The surface we are looking at is a largely helical face of a GatB/Yqey domain protein from the Microgenomates group, where hydrophobic side chains lie among polar and charged ones. An antibody Fv covers it.

Here is the target: MIAKTLQTKIGEAMKAHDETRTSTLRLLLSAFNYEQINKQHDLTEEEELAVIRREAKKRKEAVEMYKGAGADDRATKEEAELAILQEYLPPEMGEEELAKIIDEAFTQRKSSRIC

And here is the starting binder: VH: QVQLVQSGAEVKKPGSSVKVSCKASGGTIKDFVISWVRQAPGQGLEWMGWIDLKLDVENYAQKFQGRVIITADESSNTAYMELNSLKSEDTAVYYCAKSNLYYLYNSNNNNINALDIWGQGTMVTVSS VL: DIVLTQTPLSLPVSLGDQASISCRSSQSLLDSYGPLYFHWYLQKPGQSPKLLIYKISNRASGVPDRFSGSGSGTDFTLKISRVEAEDLGVYFCSQEFLFDEVTFGAGTKLELK

Binder residues carry the label HC or LC, for heavy or light chain, and unlabelled residues belong to the target. Numbering runs sequentially along each chain, not by an antibody scheme. All structures and binding effects are computed, and would need experiments to confirm them.

We begin with HC Y105I and LC Y33K. HC Tyr105 rests against Ala3, Phe32 and Leu43, while LC Tyr33 lies across Ser30, Ala31 and Tyr34 and hydrogen-bonds to Glu55. The pair is predicted to reduce affinity, so the starting design remains the current lead. No reliable pose emerges, and losing either aromatic ring could be responsible.

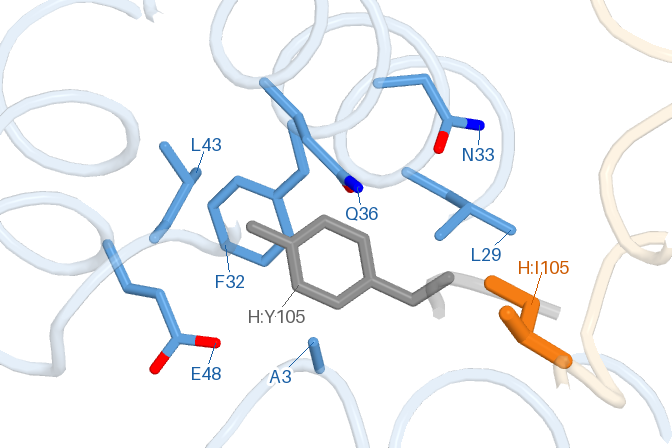
HC Y105I, overlaid on the earlier pose near Ala3, Phe32 and Leu43, with the old side chain gray, the new one orange and target residues blue. The close-ups each come from a single predicted structure, whose polar contacts are dashed; the discussion ignores those that don't recur across predictions.

Next come HC S107R and LC Y33F. HC Ser107 only grazes Gln36, and LC Tyr33 has the contacts we just saw. Carrying both, the binder is impaired in predicted binding, and we set them aside. Its placement is uncertain. Phenylalanine lacks the hydroxyl to offer Glu55, though the bulky arginine may matter as much.

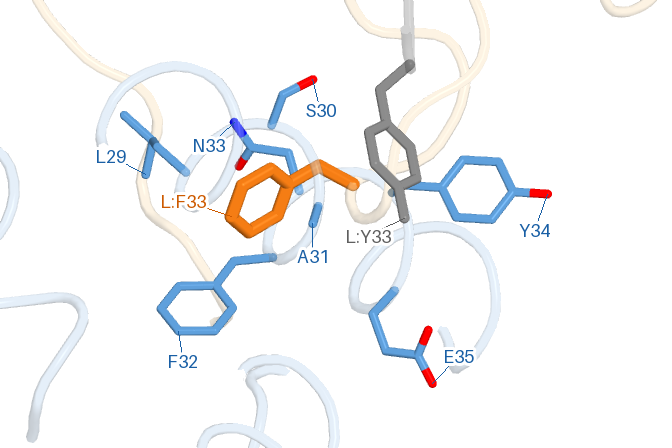
LC Y33F, overlaid on the earlier pose near Ser30, Ala31 and Tyr34.

Now HC Y105I returns with LC L98P. Besides lifting HC Tyr105 from Ala3, Phe32 and Leu43, this replaces LC Leu98, which leans on Arg26. Predicted affinity rises sharply, and this becomes the current lead. HC Ile105 meets Asn33, LC Pro98 sits against Leu29, and HC Asn59 picks up Met14. Proline may steady its loop beside a hydrophobic partner, but we cannot separate the two changes.

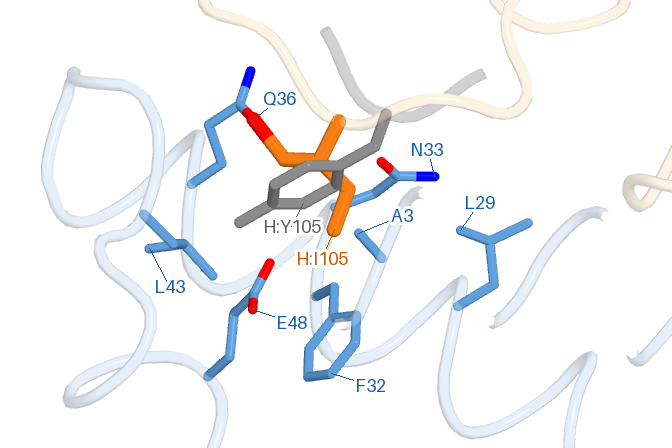
HC Y105I, with Ala3, Phe32, Asn33 and Leu43.

From there we try HC N59R and LC Y37S. HC Asn59 touches Met14, and LC Tyr37 hydrogen-bonds to Ser30 and Asn33. The variant is expected to associate far less readily than the current lead, and is dropped. It finds no convincing pose. Serine is probably too short to reach the tyrosine's partners, and arginine may sit poorly beside methionine.

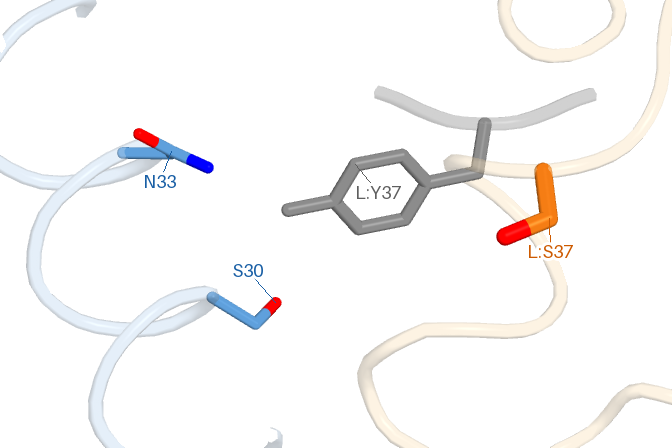
LC Y37S, with Ser30 and Asn33.

The next step combines HC Y103L and LC K55L. HC Tyr103 brushes Gln7 and Leu29, while LC Lys55 has no lasting contact. The modelled binder holds on more loosely, so we keep neither. The pose moves: HC Leu103 contacts Asn33, Gln36 and Ile37, and LC Leu55 reaches Tyr34 and Ile37. But HC Asn59 leaves Met14, and LC Tyr33 leaves Ser30 and Ala31. The new contacts apparently do not repay those losses.

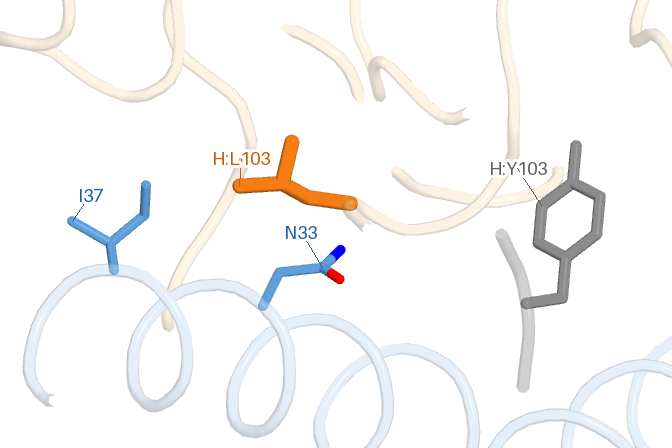
HC Y103L near Asn33 and Ile37, with the old binder overlaid on the new pose.

Consider LC L30V with LC Y37Q. LC Leu30 nestles against Leu27, and LC Tyr37 bonds to Ser30 and Asn33. The predicted complex is much less stable, and the current lead stands. There is no dependable pose to inspect. Valine shortens a hydrophobic reach, and glutamine, though polar, may not position its hydrogen bonds as a rigid ring does.

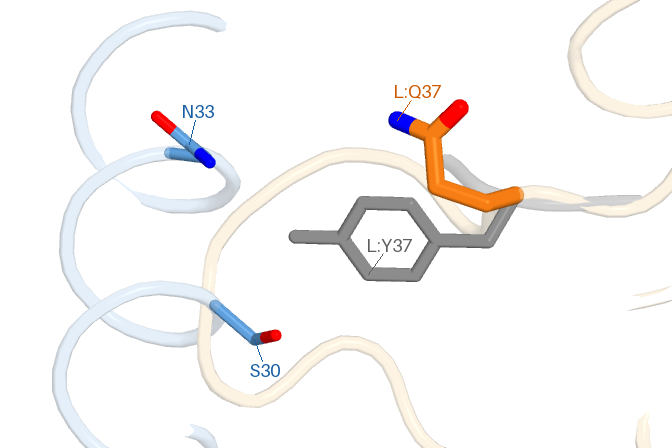
LC Y37Q, overlaid on the earlier pose near Ser30 and Asn33.

We then pair LC Y37Q with HC L104Y, again replacing the partner of Ser30 and Asn33, along with HC Leu104, which skims Ala3 and Gln7. This combination cuts predicted affinity heavily and is discarded. HC Tyr104 just reaches Gln7, and LC Gln37 holds nothing consistently. LC Leu36 also loses Asn33, and LC Pro98 loses Leu29, suggesting that LC Tyr37 helps seat its neighbours.

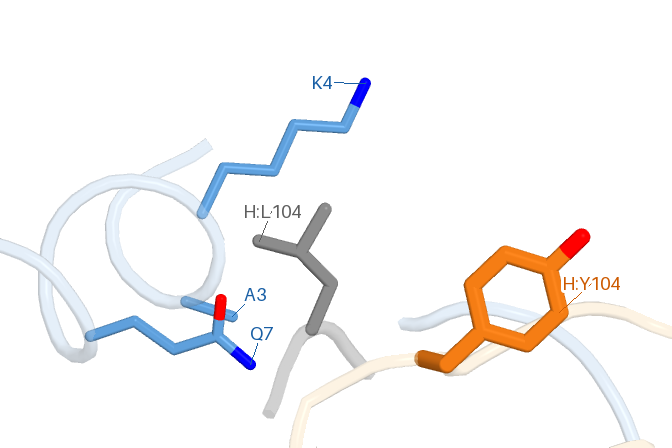
HC L104Y, with Ala3, Lys4 and Gln7.

Now take HC I105L and LC L36I. HC Ile105 contacts Asn33, and LC Leu36 fits against Asn33, Tyr34 and Ile37. Predicted binding is badly impaired, so both stay as they were. No trustworthy pose results. These swaps only move a branch point, so shape may matter here beyond hydrophobicity, at one position or both.

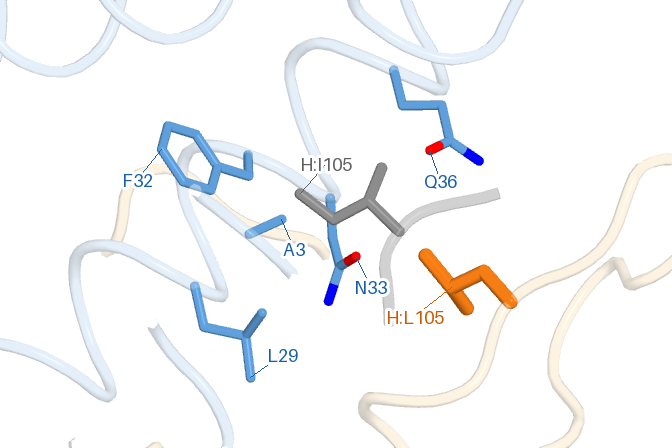
HC I105L, overlaid on the earlier pose near Leu29, Phe32 and Asn33.

We turn to LC F97L and LC F99L. LC Phe97 has no regular partner. LC Phe99 touches Gln7, Ile10, Met14, Arg26 and Leu29, and its backbone hydrogen-bonds to Arg26. Affinity is predicted to increase, giving us a new current lead. LC Leu97 remains out of contact, while LC Leu99 keeps Gln7, Ile10 and the backbone bond. Elsewhere, HC Ile105 gains Ile37 and LC Tyr33 bonds to Lys58. Perhaps the smaller side chains let the other loops settle.

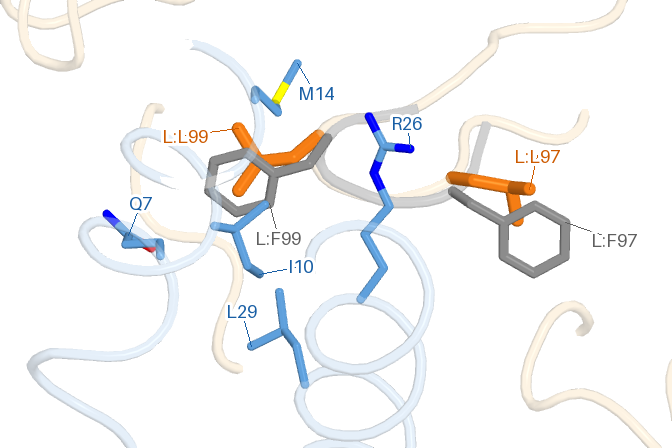
LC F99L and LC F97L, with Gln7, Ile10, Met14, Arg26 and Leu29.

Next are HC L55F and LC Y37F. HC Leu55 touches Gln7 and bonds through its backbone to Lys15, while LC Tyr37 bonds to Ser30 and Asn33. The computed association is far weaker, and we leave these behind. HC Phe55 keeps the backbone bond but moves to Thr8. LC Phe37 touches Asn33 without hydrogen bonding. The missing hydroxyl is a plausible cause, although the larger HC side chain may contribute.

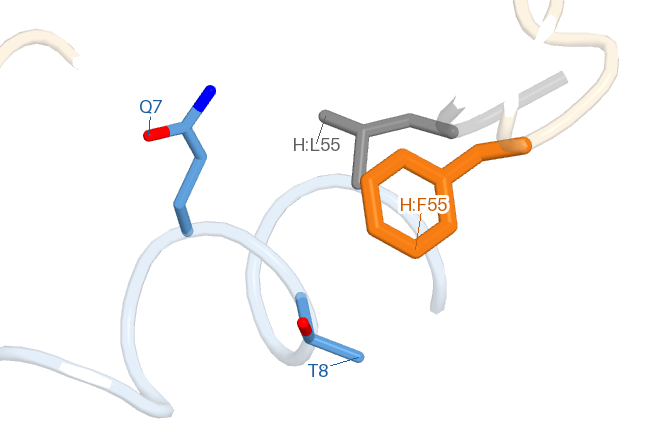
HC L55F, with Gln7 and Thr8.

The following step brings LC Y33N and LC L36Q. LC Tyr33 covers Ser30, Ala31 and Tyr34 and bonds to Glu55 and Lys58, and LC Leu36 lies against Asn33, Tyr34 and Ile37. The binder's predicted hold is much looser, so the current lead is unchanged. The pose is unresolved. Polar amides probably cannot replace the broad surface that the ring and leucine lay around Tyr34.

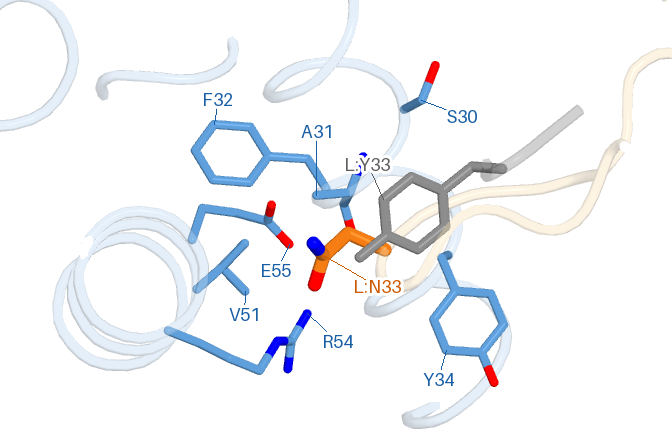
LC Y33N, overlaid on the earlier pose near Ser30, Ala31, Tyr34 and Glu55.

Now HC D52N accompanies HC L104Y. HC Asp52 makes no persistent contact, and HC Leu104 by now rests on Ala3 and Leu29. The modelled complex is more stable, and becomes the current lead. HC Asn52 stays clear, while HC Tyr104 lies against Lys4. HC Ile105 adds Gln36, and HC Ser107 hydrogen-bonds to Asp42 through backbone and side chain. A ring suits lysine's long carbon stem and may reposition the loop, though removing the aspartate's charge could also help. The earlier loss with HC L104Y therefore probably owed more to LC Y37Q.

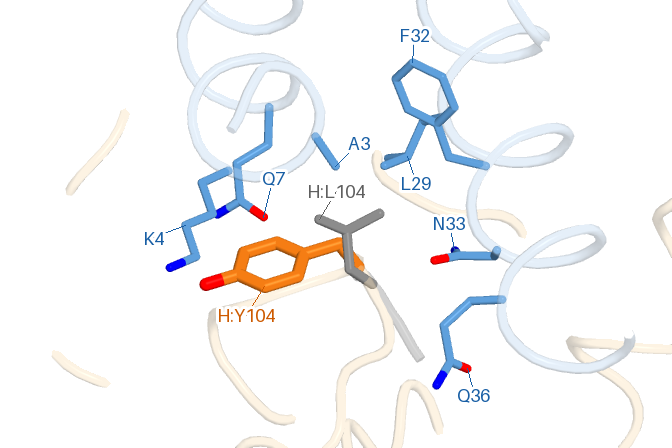
HC L104Y, with Ala3, Lys4, Leu29 and Gln36.

We move to HC L55P and LC Y33I. HC Leu55 sits on Gln7 and Thr8, while LC Tyr33 spans Leu27, Ser30, Ala31 and Tyr34 and bonds to Glu55. The pair greatly reduces predicted affinity and is not kept. We get no credible pose. Proline may distort its loop, and isoleucine offers neither a flat ring nor a hydroxyl.

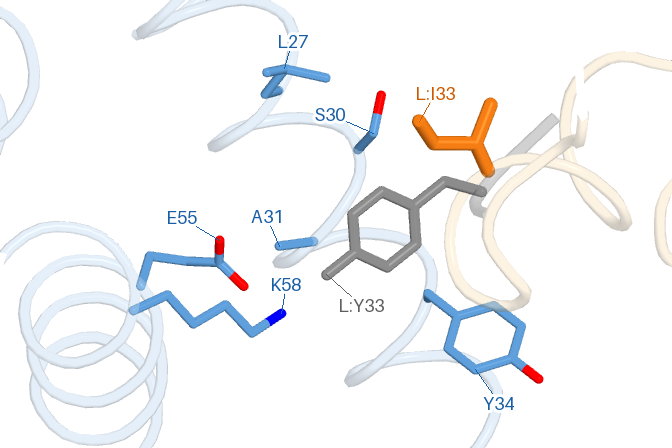
LC Y33I, overlaid on the earlier pose near Leu27, Ser30, Tyr34 and Glu55.

Then come LC L30E and LC D100Q. LC Leu30 touches Leu27, and LC Asp100 forms a salt bridge with Arg26. Computed binding is severely impaired, and we retain the current lead. LC Glu30 loses touch with the target, and LC Gln100 keeps Arg26 through a neutral hydrogen bond. The heavy chain also loses contacts with Met14, Gln36 and Asp42. Adding charge beside a leucine and removing it beside an arginine both look costly.

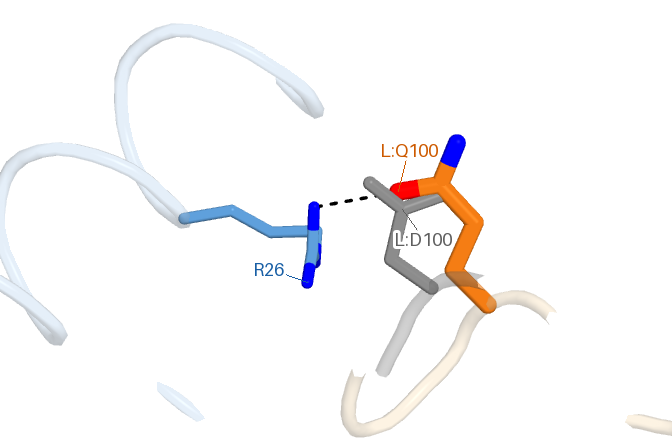
LC D100Q, with Arg26.

Take HC L55F together with HC Y103F. HC Leu55 contacts Gln7 and Thr8, while HC Tyr103 leans on Gln7 and makes backbone hydrogen bonds to Gln7 and Asn33. Predicted affinity falls steeply, so neither is carried forward. HC Phe55 keeps the same partners, and HC Phe103 keeps the backbone bonds while its ring shifts to Leu29. Such similar contacts do not explain so large a drop.

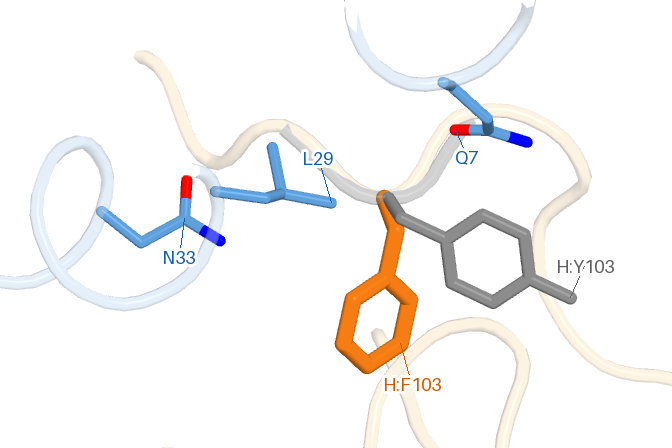
HC Y103F, with Gln7, Leu29 and Asn33.

The best design overall thus carries HC D52N, L104Y and Y105I with LC F97L, L98P and F99L. It is predicted to bind far better than the start, with a confidently modelled interface.

Here is its sequence: VH: QVQLVQSGAEVKKPGSSVKVSCKASGGTIKDFVISWVRQAPGQGLEWMGWINLKLDVENYAQKFQGRVIITADESSNTAYMELNSLKSEDTAVYYCAKSNLYYYINSNNNNINALDIWGQGTMVTVSS VL: DIVLTQTPLSLPVSLGDQASISCRSSQSLLDSYGPLYFHWYLQKPGQSPKLLIYKISNRASGVPDRFSGSGSGTDFTLKISRVEAEDLGVYFCSQELPLDEVTFGAGTKLELK

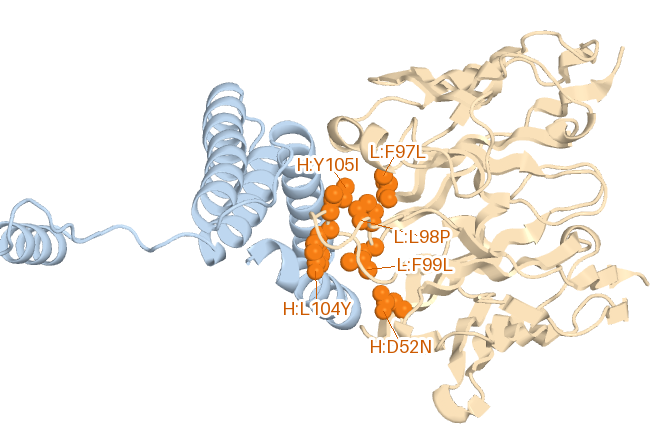
The whole final complex, with the target pale blue, the binder pale orange and side chains that differ from the start as orange spheres.

So what does this target want? Along the helix from Arg26 to Ile37, the predictions favor LC Tyr33 and LC Tyr37, whose rings supply surface and whose hydroxyls reach Glu55, Ser30 and Asn33. Around them they favor LC Leu30 against Leu27, LC Leu36 against Tyr34 and Ile37, LC Pro98 against Leu29, and the negative charge of LC Asp100 beside Arg26.

On the first helix, they favor HC Tyr104 against Lys4, HC Leu55 at Gln7 and Thr8, and LC Leu99 at Ile10, with HC Trp50, Val57 and Asn59 around Met14. HC Tyr103 links Gln7 to Asn33 through its backbone, HC Ile105 fits Asn33, Gln36 and Ile37, and HC Ser107 supplies hydrogen bonds to Asp42.

The predictions argue against replacing either LC tyrosine, even with phenylalanine, against polar substitutes for the contacting LC leucines, and against neutralizing LC Asp100, exchanging HC Tyr103 or putting a ring at HC position 55. Because the changes always come in pairs, these preferences are inferences, firmest where the same position disappoints with different partners.